Client: Which surface of LppO, a putative lipoprotein from Mycobacterium tuberculosis, does this nanobody cover?

The target is CSAHSGPGSPPSAPSAPAAATVMVEGHTHTISGVVECRTSPAVRTATPSESGTQTTRVNAHDDSASVTLSLSDSTPPDVNGFGISLKIGSVDYQMPYQPVQSPTQVEATRQGKSYTLTGTGHAVIPGQTGMRELPFGVHVTCP

The starting nanobody is EVQLVESGGGLVQPGRSLTLSCAASGFTVSSYAMGWYRQAPGKQRELVAAIYERIIIYADSVKGRFTISRDNAKNSIYLQMNSLRPEDTALYYCARNPTSSYGDGDTVWGQGTQVTVSS

The predicted pose of the binder on its target:
């Protein structure tokens, strides 16, 4: 009796691009590239520390914007940290990756694979001294 | 021709409410990030609230007191301002912000409507 050892990769499921929309001070861009979402155990010793049991780490970017998120598995999610860049025409906002300092600074909700965050963050604006606190929003859907 | 026309400003006592309206023409409000900005004398223009799709954001100073909304049928946005304080006194502007989905462009501003909160 012949045993067959067939080479077979399971077919790769097509990964439709997920969308991420960022808004800073009312200026908005929708990232049409790939949204990467990776879930793994929370790391209490990370910087910033990660709450809950599991952490979902979200990354998306294109030529105009980027978003990086660390989100707990709680309901509603805790936002451990976030980073956003947004360049539209002459507008250039940079919110370096930063911890959330209080529970009311950033609010997050989750519906299925989508997250919506709103809050304020510390931003650097080229040509201006110091950091400014600016309102921002993110809506992201994980694959 | 793109136009934004604000209305609803006025003189009110602290603690009272006003509703600002912004009627848009020449474009569809749901296609853009729309916002309310304000400028007090001697200060820089600052965001009050903005709306785009599922995202609504507010300045910290107005959270819980002000609500932005959009009525697509009337091609308009609104700002409900409750619990007004003297520091809310400013010229309030409706704005359409460019998005990279629609290329480079300038923010389109309305002419502004004055809100004065004083005893």
């Amino acid at each position: 009796c012949s045993a067959h050892s067939g080479p077979g990769s399971p077919p790769s499921a097509p990964s439709a691009p997920a969308a991420a929309t960022v808004m800073v001070e009312g200026h908005t861009h929708t990232i049409s590239g790939v949204v990467e979402c990776r879930t793994s155990p929370a790391v209490r010793t990370a910087t910033p520390s990660e709450s809950g049991t599991q952490t979902t780490r979200v990354n998306a970017h294109d030529d105009s914007a980027s978003v990086t998120l660390s989100l707990s598995d709680s309901t509603p999610p805790d936002v451990n940290g976030f980073g956003i860049s947004l360049k539209i025409g002459s507008v250039d906002y940079q919110m370096p990756y930063q911890p959330v300092q209080s529970p009311t600074q950033v609010e997050a909700t989750r519906q299925g694979k989508s997250y919506t965050l709103t809050g304020t963050g510390h931003a650097v604006i080229p040509g201006q001294t110091g950091m400014r606190e600016l309102p921002f929003g993110v809506h992201v859907t994980c694959p | 021709e793109v136009q934004l026309v604000e209305s609803g400003g006025g003189l009110v006592q602290p603690g009272r409410s006003l509703t600002l309206s912004c009627a848009a023409s020449g474009f569809t409000v749901s296609s853009y990030a729309m916002g309310w900005y304000r400028q007090a004398p001697g200060k820089q223009r600052e965001l009050v609230a903005a709306i785009y799709e599922r995202i609504i954001i507010y300045a910290d100073s107005v959270k819980g007191r002000f609500t932005i909304s959009r009525d697509n049928a009337k091609n308009s946005i609104y700002l409900q301002m409750n619990s007004l304080r003297p520091e809310d006194t400013a010229l309030y502007y409706c704005a359409r912000n460019p998005t990279s989905s629609y290329g480079d462009g300038d923010t389109v501003w309305g002419q502004g409507t004055q809100v004065t909160v004083s005893s």

Consultant: It covers a patch of strands and a short loop, where a methionine lies among threonines and histidines. CDR2 supplies much of the packing, helped by CDR3 and the framework. All structures and binding effects here are computed, not measured. Numbering runs sequentially along each chain, without an antibody scheme.

Client: What does leucine in place of Asn97, in the binder's CDR3, do?

Consultant: It is predicted to leave binding about the same, so asparagine stays. A hydrogen bond to the backbone of target Gly26 gives way to packing against Gly26 and His27, which may compensate.

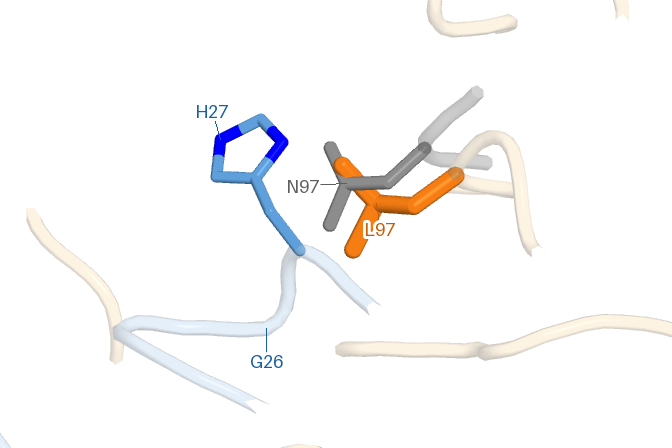
Leucine (orange) in place of Asn97 (gray), with target Gly26 and His27 in blue. Here and below, any dashes link polar atoms that lie close in one sampled model; the text follows the consensus of the predictions, so the two can differ.

Client: And phenylalanine in place of Ile55, in CDR2?

Consultant: That is expected to hurt. Isoleucine touches target Thr21, Met23, Gly137, Val138 and His139. The ring misses Val138 and, despite new hydrogen bonds elsewhere, probably fits this patch less well.

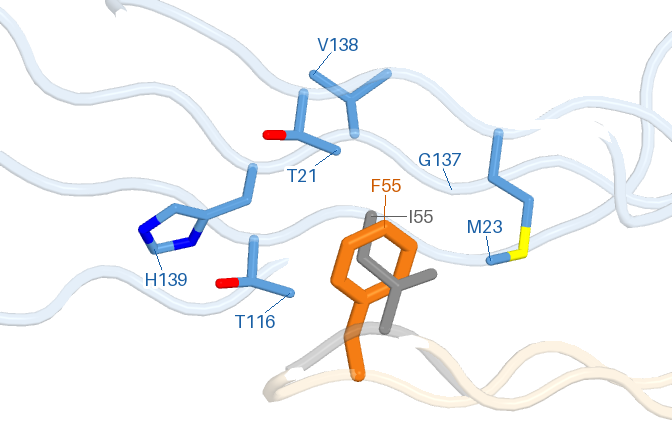
Phenylalanine in place of Ile55, with target Met23, Val138 and His139.

Client: What about alanine in place of Asn97?

Consultant: It is predicted to impair binding severely, and the variant has no reliable docking position. Alanine probably offers neither asparagine's bond to target Gly26 nor leucine's packing.

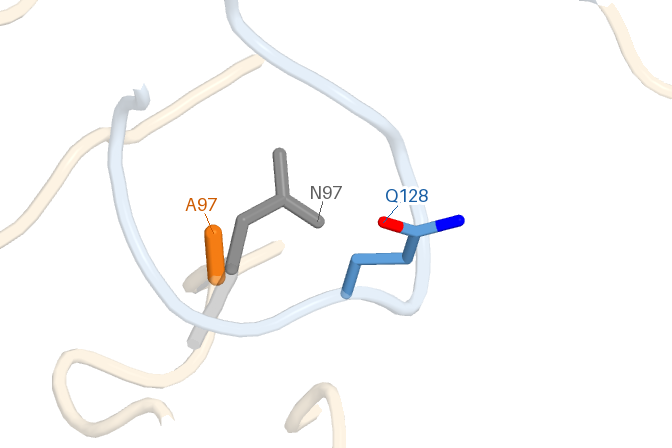
Alanine in place of Asn97, binders overlaid, with target Gln128.

Client: How does threonine in place of Ala33, in CDR1, fare?

Consultant: Little change is expected, and alanine stays. Alanine only grazes target Met23, Gly26 and Thr28, whereas threonine packs against the first two and hydrogen-bonds to Thr28. Losses elsewhere may cancel this, including the bond from binder Tyr37 to the backbone of target Glu25.

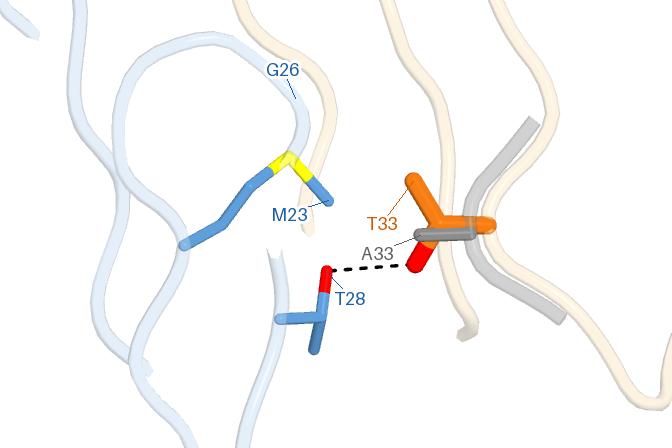
Threonine in place of Ala33, with target Met23, Gly26 and Thr28.

Client: And leucine in place of Ile57, in CDR2?

Consultant: This replacement is predicted to impair binding. Both side chains meet target Met23, Thr118, Pro135 and Phe136. However, although some contacts appear elsewhere, binder Tyr37 loses its bond and binder Leu47 leaves target Pro135. The different branching may shift how the nanobody sits.

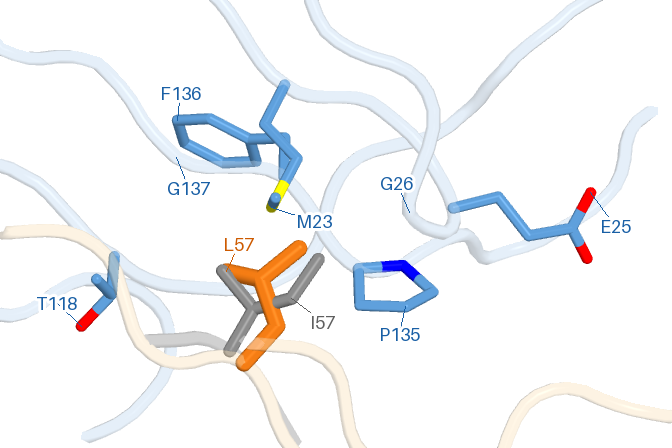
Leucine in place of Ile57, with target Met23, Thr118, Pro135 and Phe136.

Client: What happens with asparagine in place of Glu53, in CDR2?

Consultant: It is expected to hurt badly, leaving no convincing bound arrangement. Glutamate merely brushes target Thr21, so its contacts do not explain this.

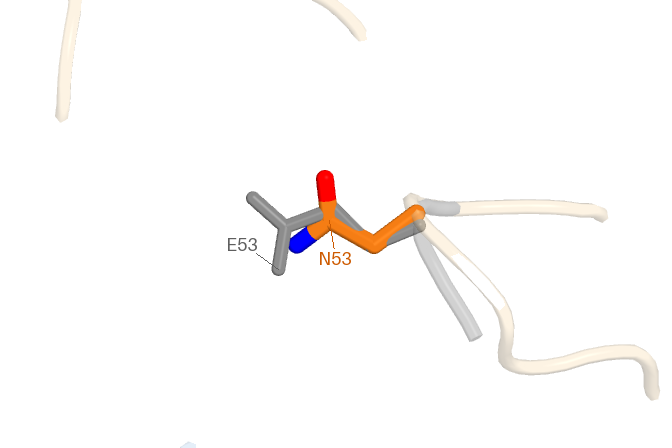
Asparagine in place of Glu53, binders overlaid.

Client: And histidine in place of Tyr52, in the same loop?

Consultant: That is predicted to improve binding, and the variant becomes the best design so far. Tyrosine rests against target Thr21 and Thr28, histidine against Met23 and Thr28. Reaching the methionine may be the advantage.

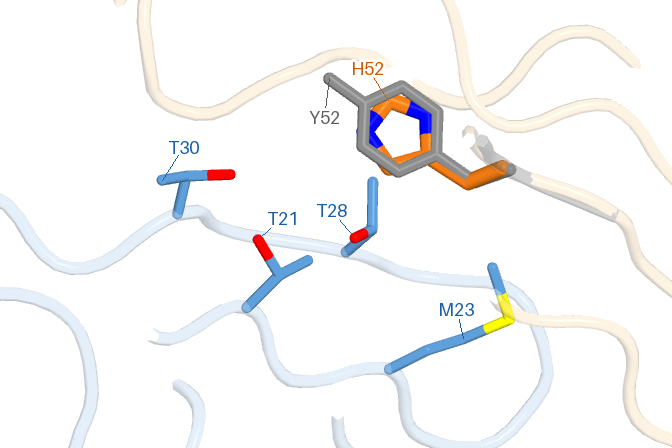
Histidine in place of Tyr52, with target Thr21, Met23 and Thr28.

Client: What about histidine in place of Ser100, in CDR3?

Consultant: It is expected to hurt. Serine touches and hydrogen-bonds to target His29, while histidine only skims target Ile88. New bonds elsewhere apparently do not make up for losing His29.

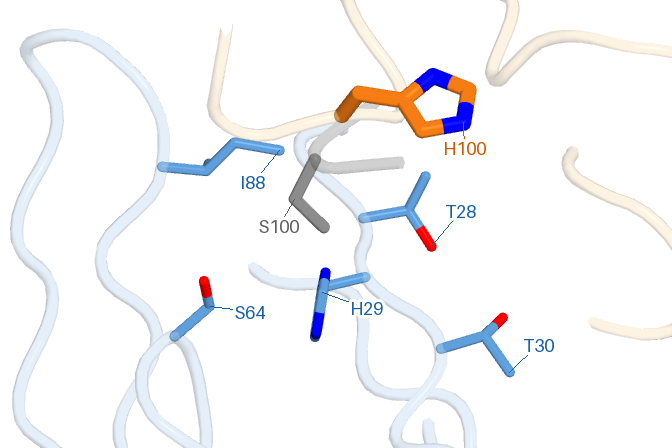
Histidine in place of Ser100, with target His29 and Ile88.

Client: And threonine in place of Glu53?

Consultant: This is predicted to impair binding greatly, with no dependable placement on the target. Glutamate has no lasting target contact here. Its charge or its influence on loop shape might matter, but that is conjecture.

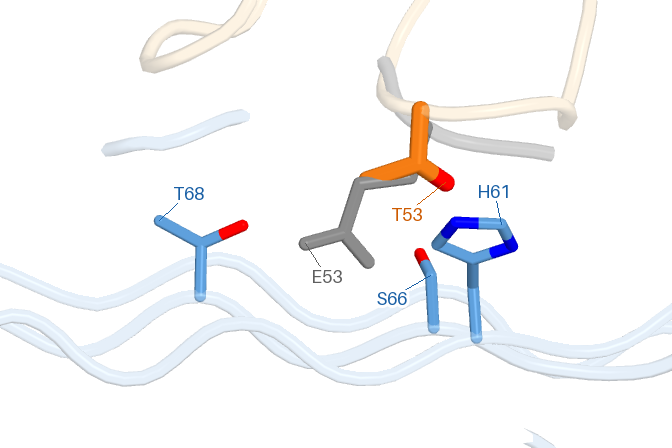
Threonine in place of Glu53, binders overlaid, with target His61, Ser66 and Thr68.

Client: How does leucine in place of Ser100 do?

Consultant: Predicted binding is about level with the best design so far, so serine stays. Leucine gives up the hydrogen bond to target His29 but packs against both His29 and Ile88, seemingly an even trade.

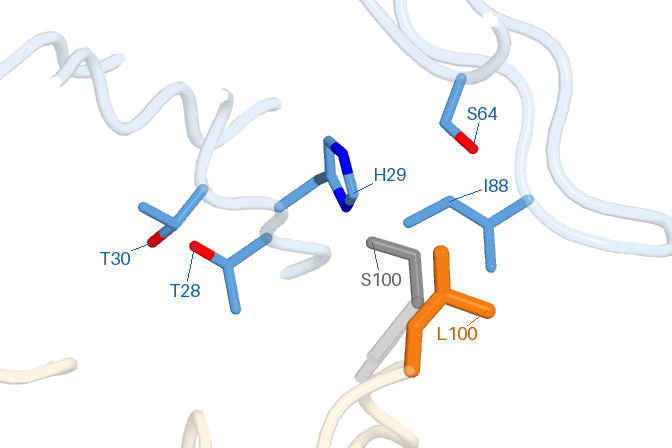
Leucine in place of Ser100, with target His29 and Ile88.

Client: And threonine in place of His52?

Consultant: It is expected to hurt sharply, and no trustworthy complex emerges. Threonine may be too short to span target Met23 and Thr28 as histidine does.

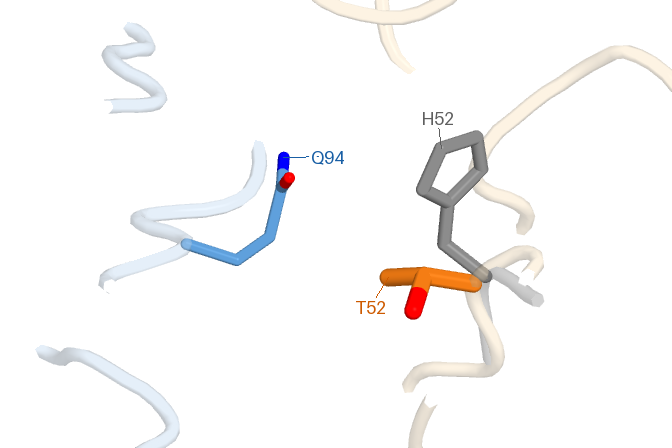
Threonine in place of His52, binders overlaid, with target Gln94.

Client: What does threonine in place of Ala33 do now that the binder carries His52?

Consultant: Here it is predicted to impair binding severely. It adds a hydrogen bond to target Thr28, which alanine already touches, but binder Tyr37, Leu47 and His52 lose contacts with target Glu25, Pro135 and Met23, respectively. The same replacement is neutral beside Tyr52, which suggests the two positions are coupled.

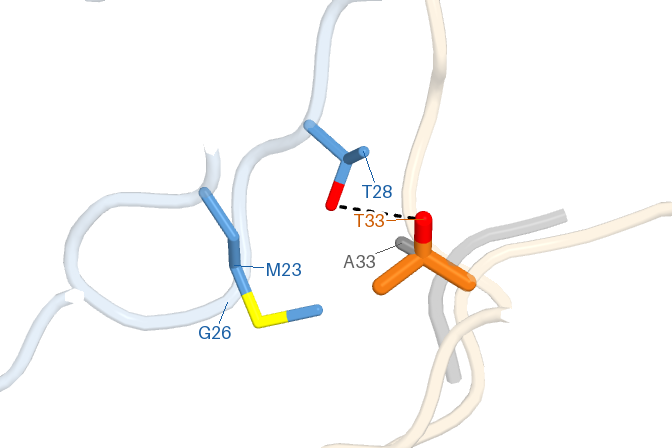
Threonine in place of Ala33, with target Met23, Gly26 and Thr28.

Client: And leucine in place of His52?

Consultant: No real change is expected, and histidine stays. Leucine also covers target Met23 and Thr28, so sufficient bulk may matter more than a ring.

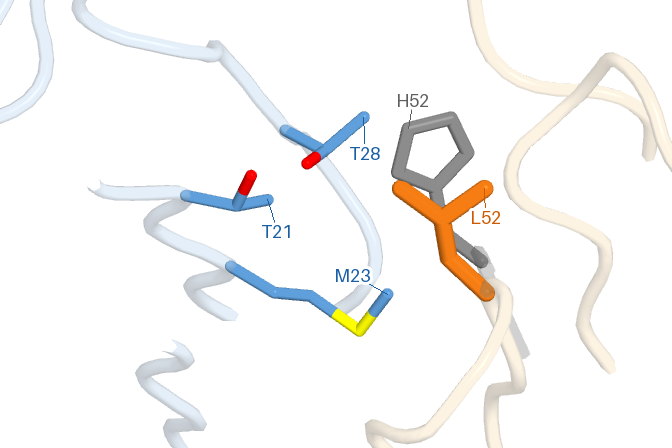
Leucine in place of His52, with target Thr21, Met23 and Thr28.

Client: What about glutamate in place of Arg54, in CDR2?

Consultant: It is expected to help slightly, and it joins His52 in the best design so far. Both side chains lie against target His139. An acid may suit that histidine better than a positive charge does, though no new bond appears.

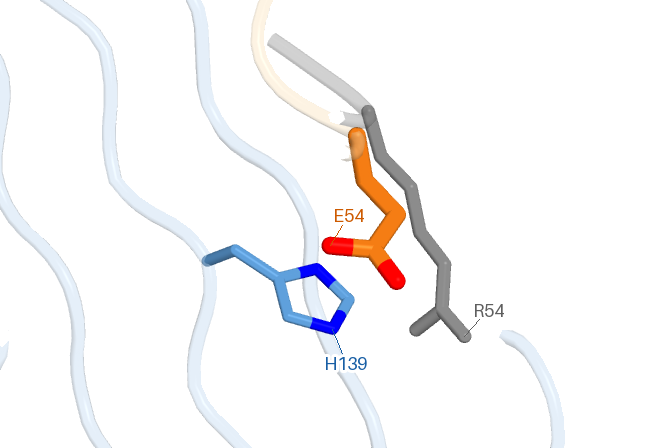
Glutamate in place of Arg54, with target His139.

Client: And tyrosine in place of Glu54?

Consultant: Binding is predicted to stay much the same, so glutamate is kept. Tyrosine also leans on target His139, with added contacts elsewhere. Negative charge therefore seems optional, and removing arginine may be what counts.

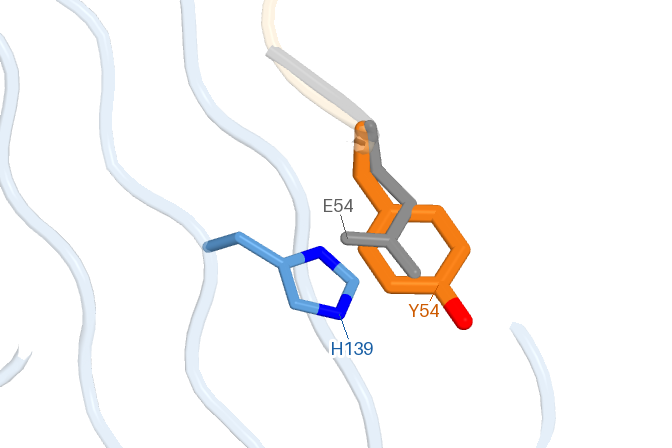
Tyrosine in place of Glu54, with target His139.

Client: How does serine in place of Ala33 fare?

Consultant: It is expected to hurt. Alanine's packing against target Thr28 gives way to hydrogen bonds with Thr28 and the Gly26 backbone. As with threonine, binder Tyr37, Leu47 and His52 lose contacts, so a hydroxyl here may pull the interface out of line.

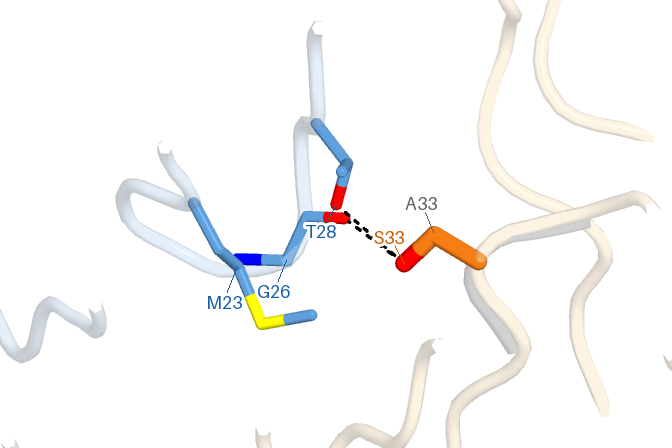
Serine in place of Ala33, with target Met23, Gly26 and Thr28.

Client: And leucine in place of Ser100, with Glu54 in the binder?

Consultant: The prediction is again neutral, and serine stays. Packing against target His29 and Ile88 appears to offset the lost hydrogen bond to His29.

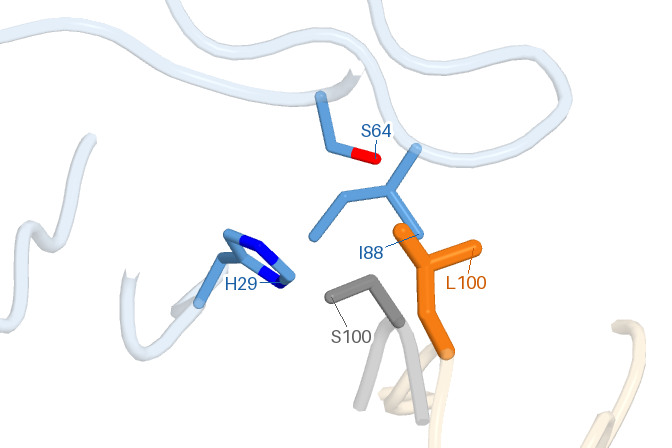
Leucine in place of Ser100, with target His29, Ser64 and Ile88.

Client: What about tyrosine in place of His52?

Consultant: It is predicted to improve binding slightly and is carried forward. Tyrosine keeps histidine's contacts with target Met23 and Thr28 and adds Thr21, while binder Thr99 also reaches Thr28. In the starting design, with Arg54, tyrosine misses Met23, which may explain why the preference reverses.

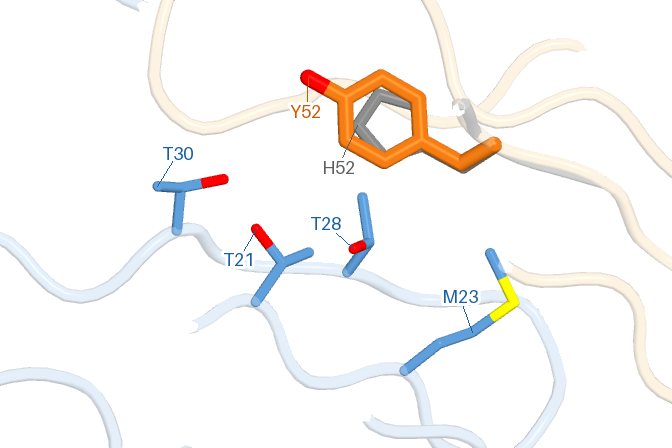
Tyrosine in place of His52, with target Thr21, Met23 and Thr28.

Client: Which design comes out best overall?

Consultant: That variant does: EVQLVESGGGLVQPGRSLTLSCAASGFTVSSYAMGWYRQAPGKQRELVAAIYEEIIIYADSVKGRFTISRDNAKNSIYLQMNSLRPEDTALYYCARNPTSSYGDGDTVWGQGTQVTVSS

Its only net replacement is glutamate in place of Arg54, yet it is predicted to bind far better than the starting nanobody. The gain is only slight alongside His52, so its size appears to depend on that neighbour.

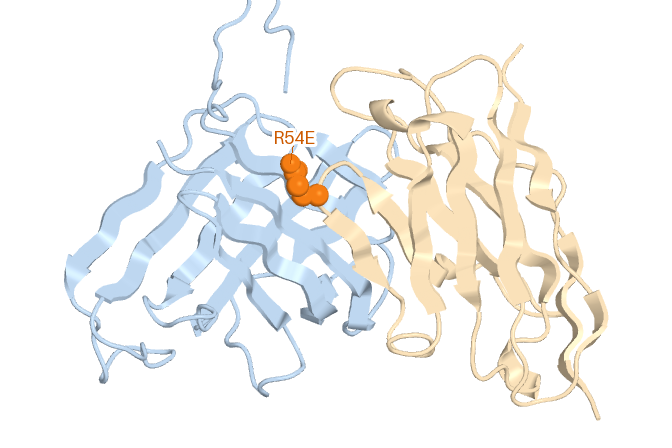
The final complex, with the target pale blue, the binder pale orange and glutamate in place of Arg54 as orange spheres.

Client: So what does this target want from a binder?

Consultant: The predictions favor close packing around target Met23 by binder Ala50, Tyr52, Ile55 and Ile57, with the isoleucines extending along the target strand from Pro135 to His139. Binder Tyr37 and Asn97 hydrogen-bond to the backbone of the target loop at Glu25 and Gly26, while binder Leu47 rests against Glu25 and Pro135.

On the binder, they favor a sizeable side chain at 52, glutamate at 53, glutamate or tyrosine at 54, and alanine at 33. Positions 97 and 100 accept either their original hydrogen-bonding residue or leucine's packing. They argue against a hydroxyl at 33, especially with His52, and against threonine at 52, asparagine or threonine at 53, arginine at 54, phenylalanine at 55, leucine at 57, alanine at 97 and histidine at 100.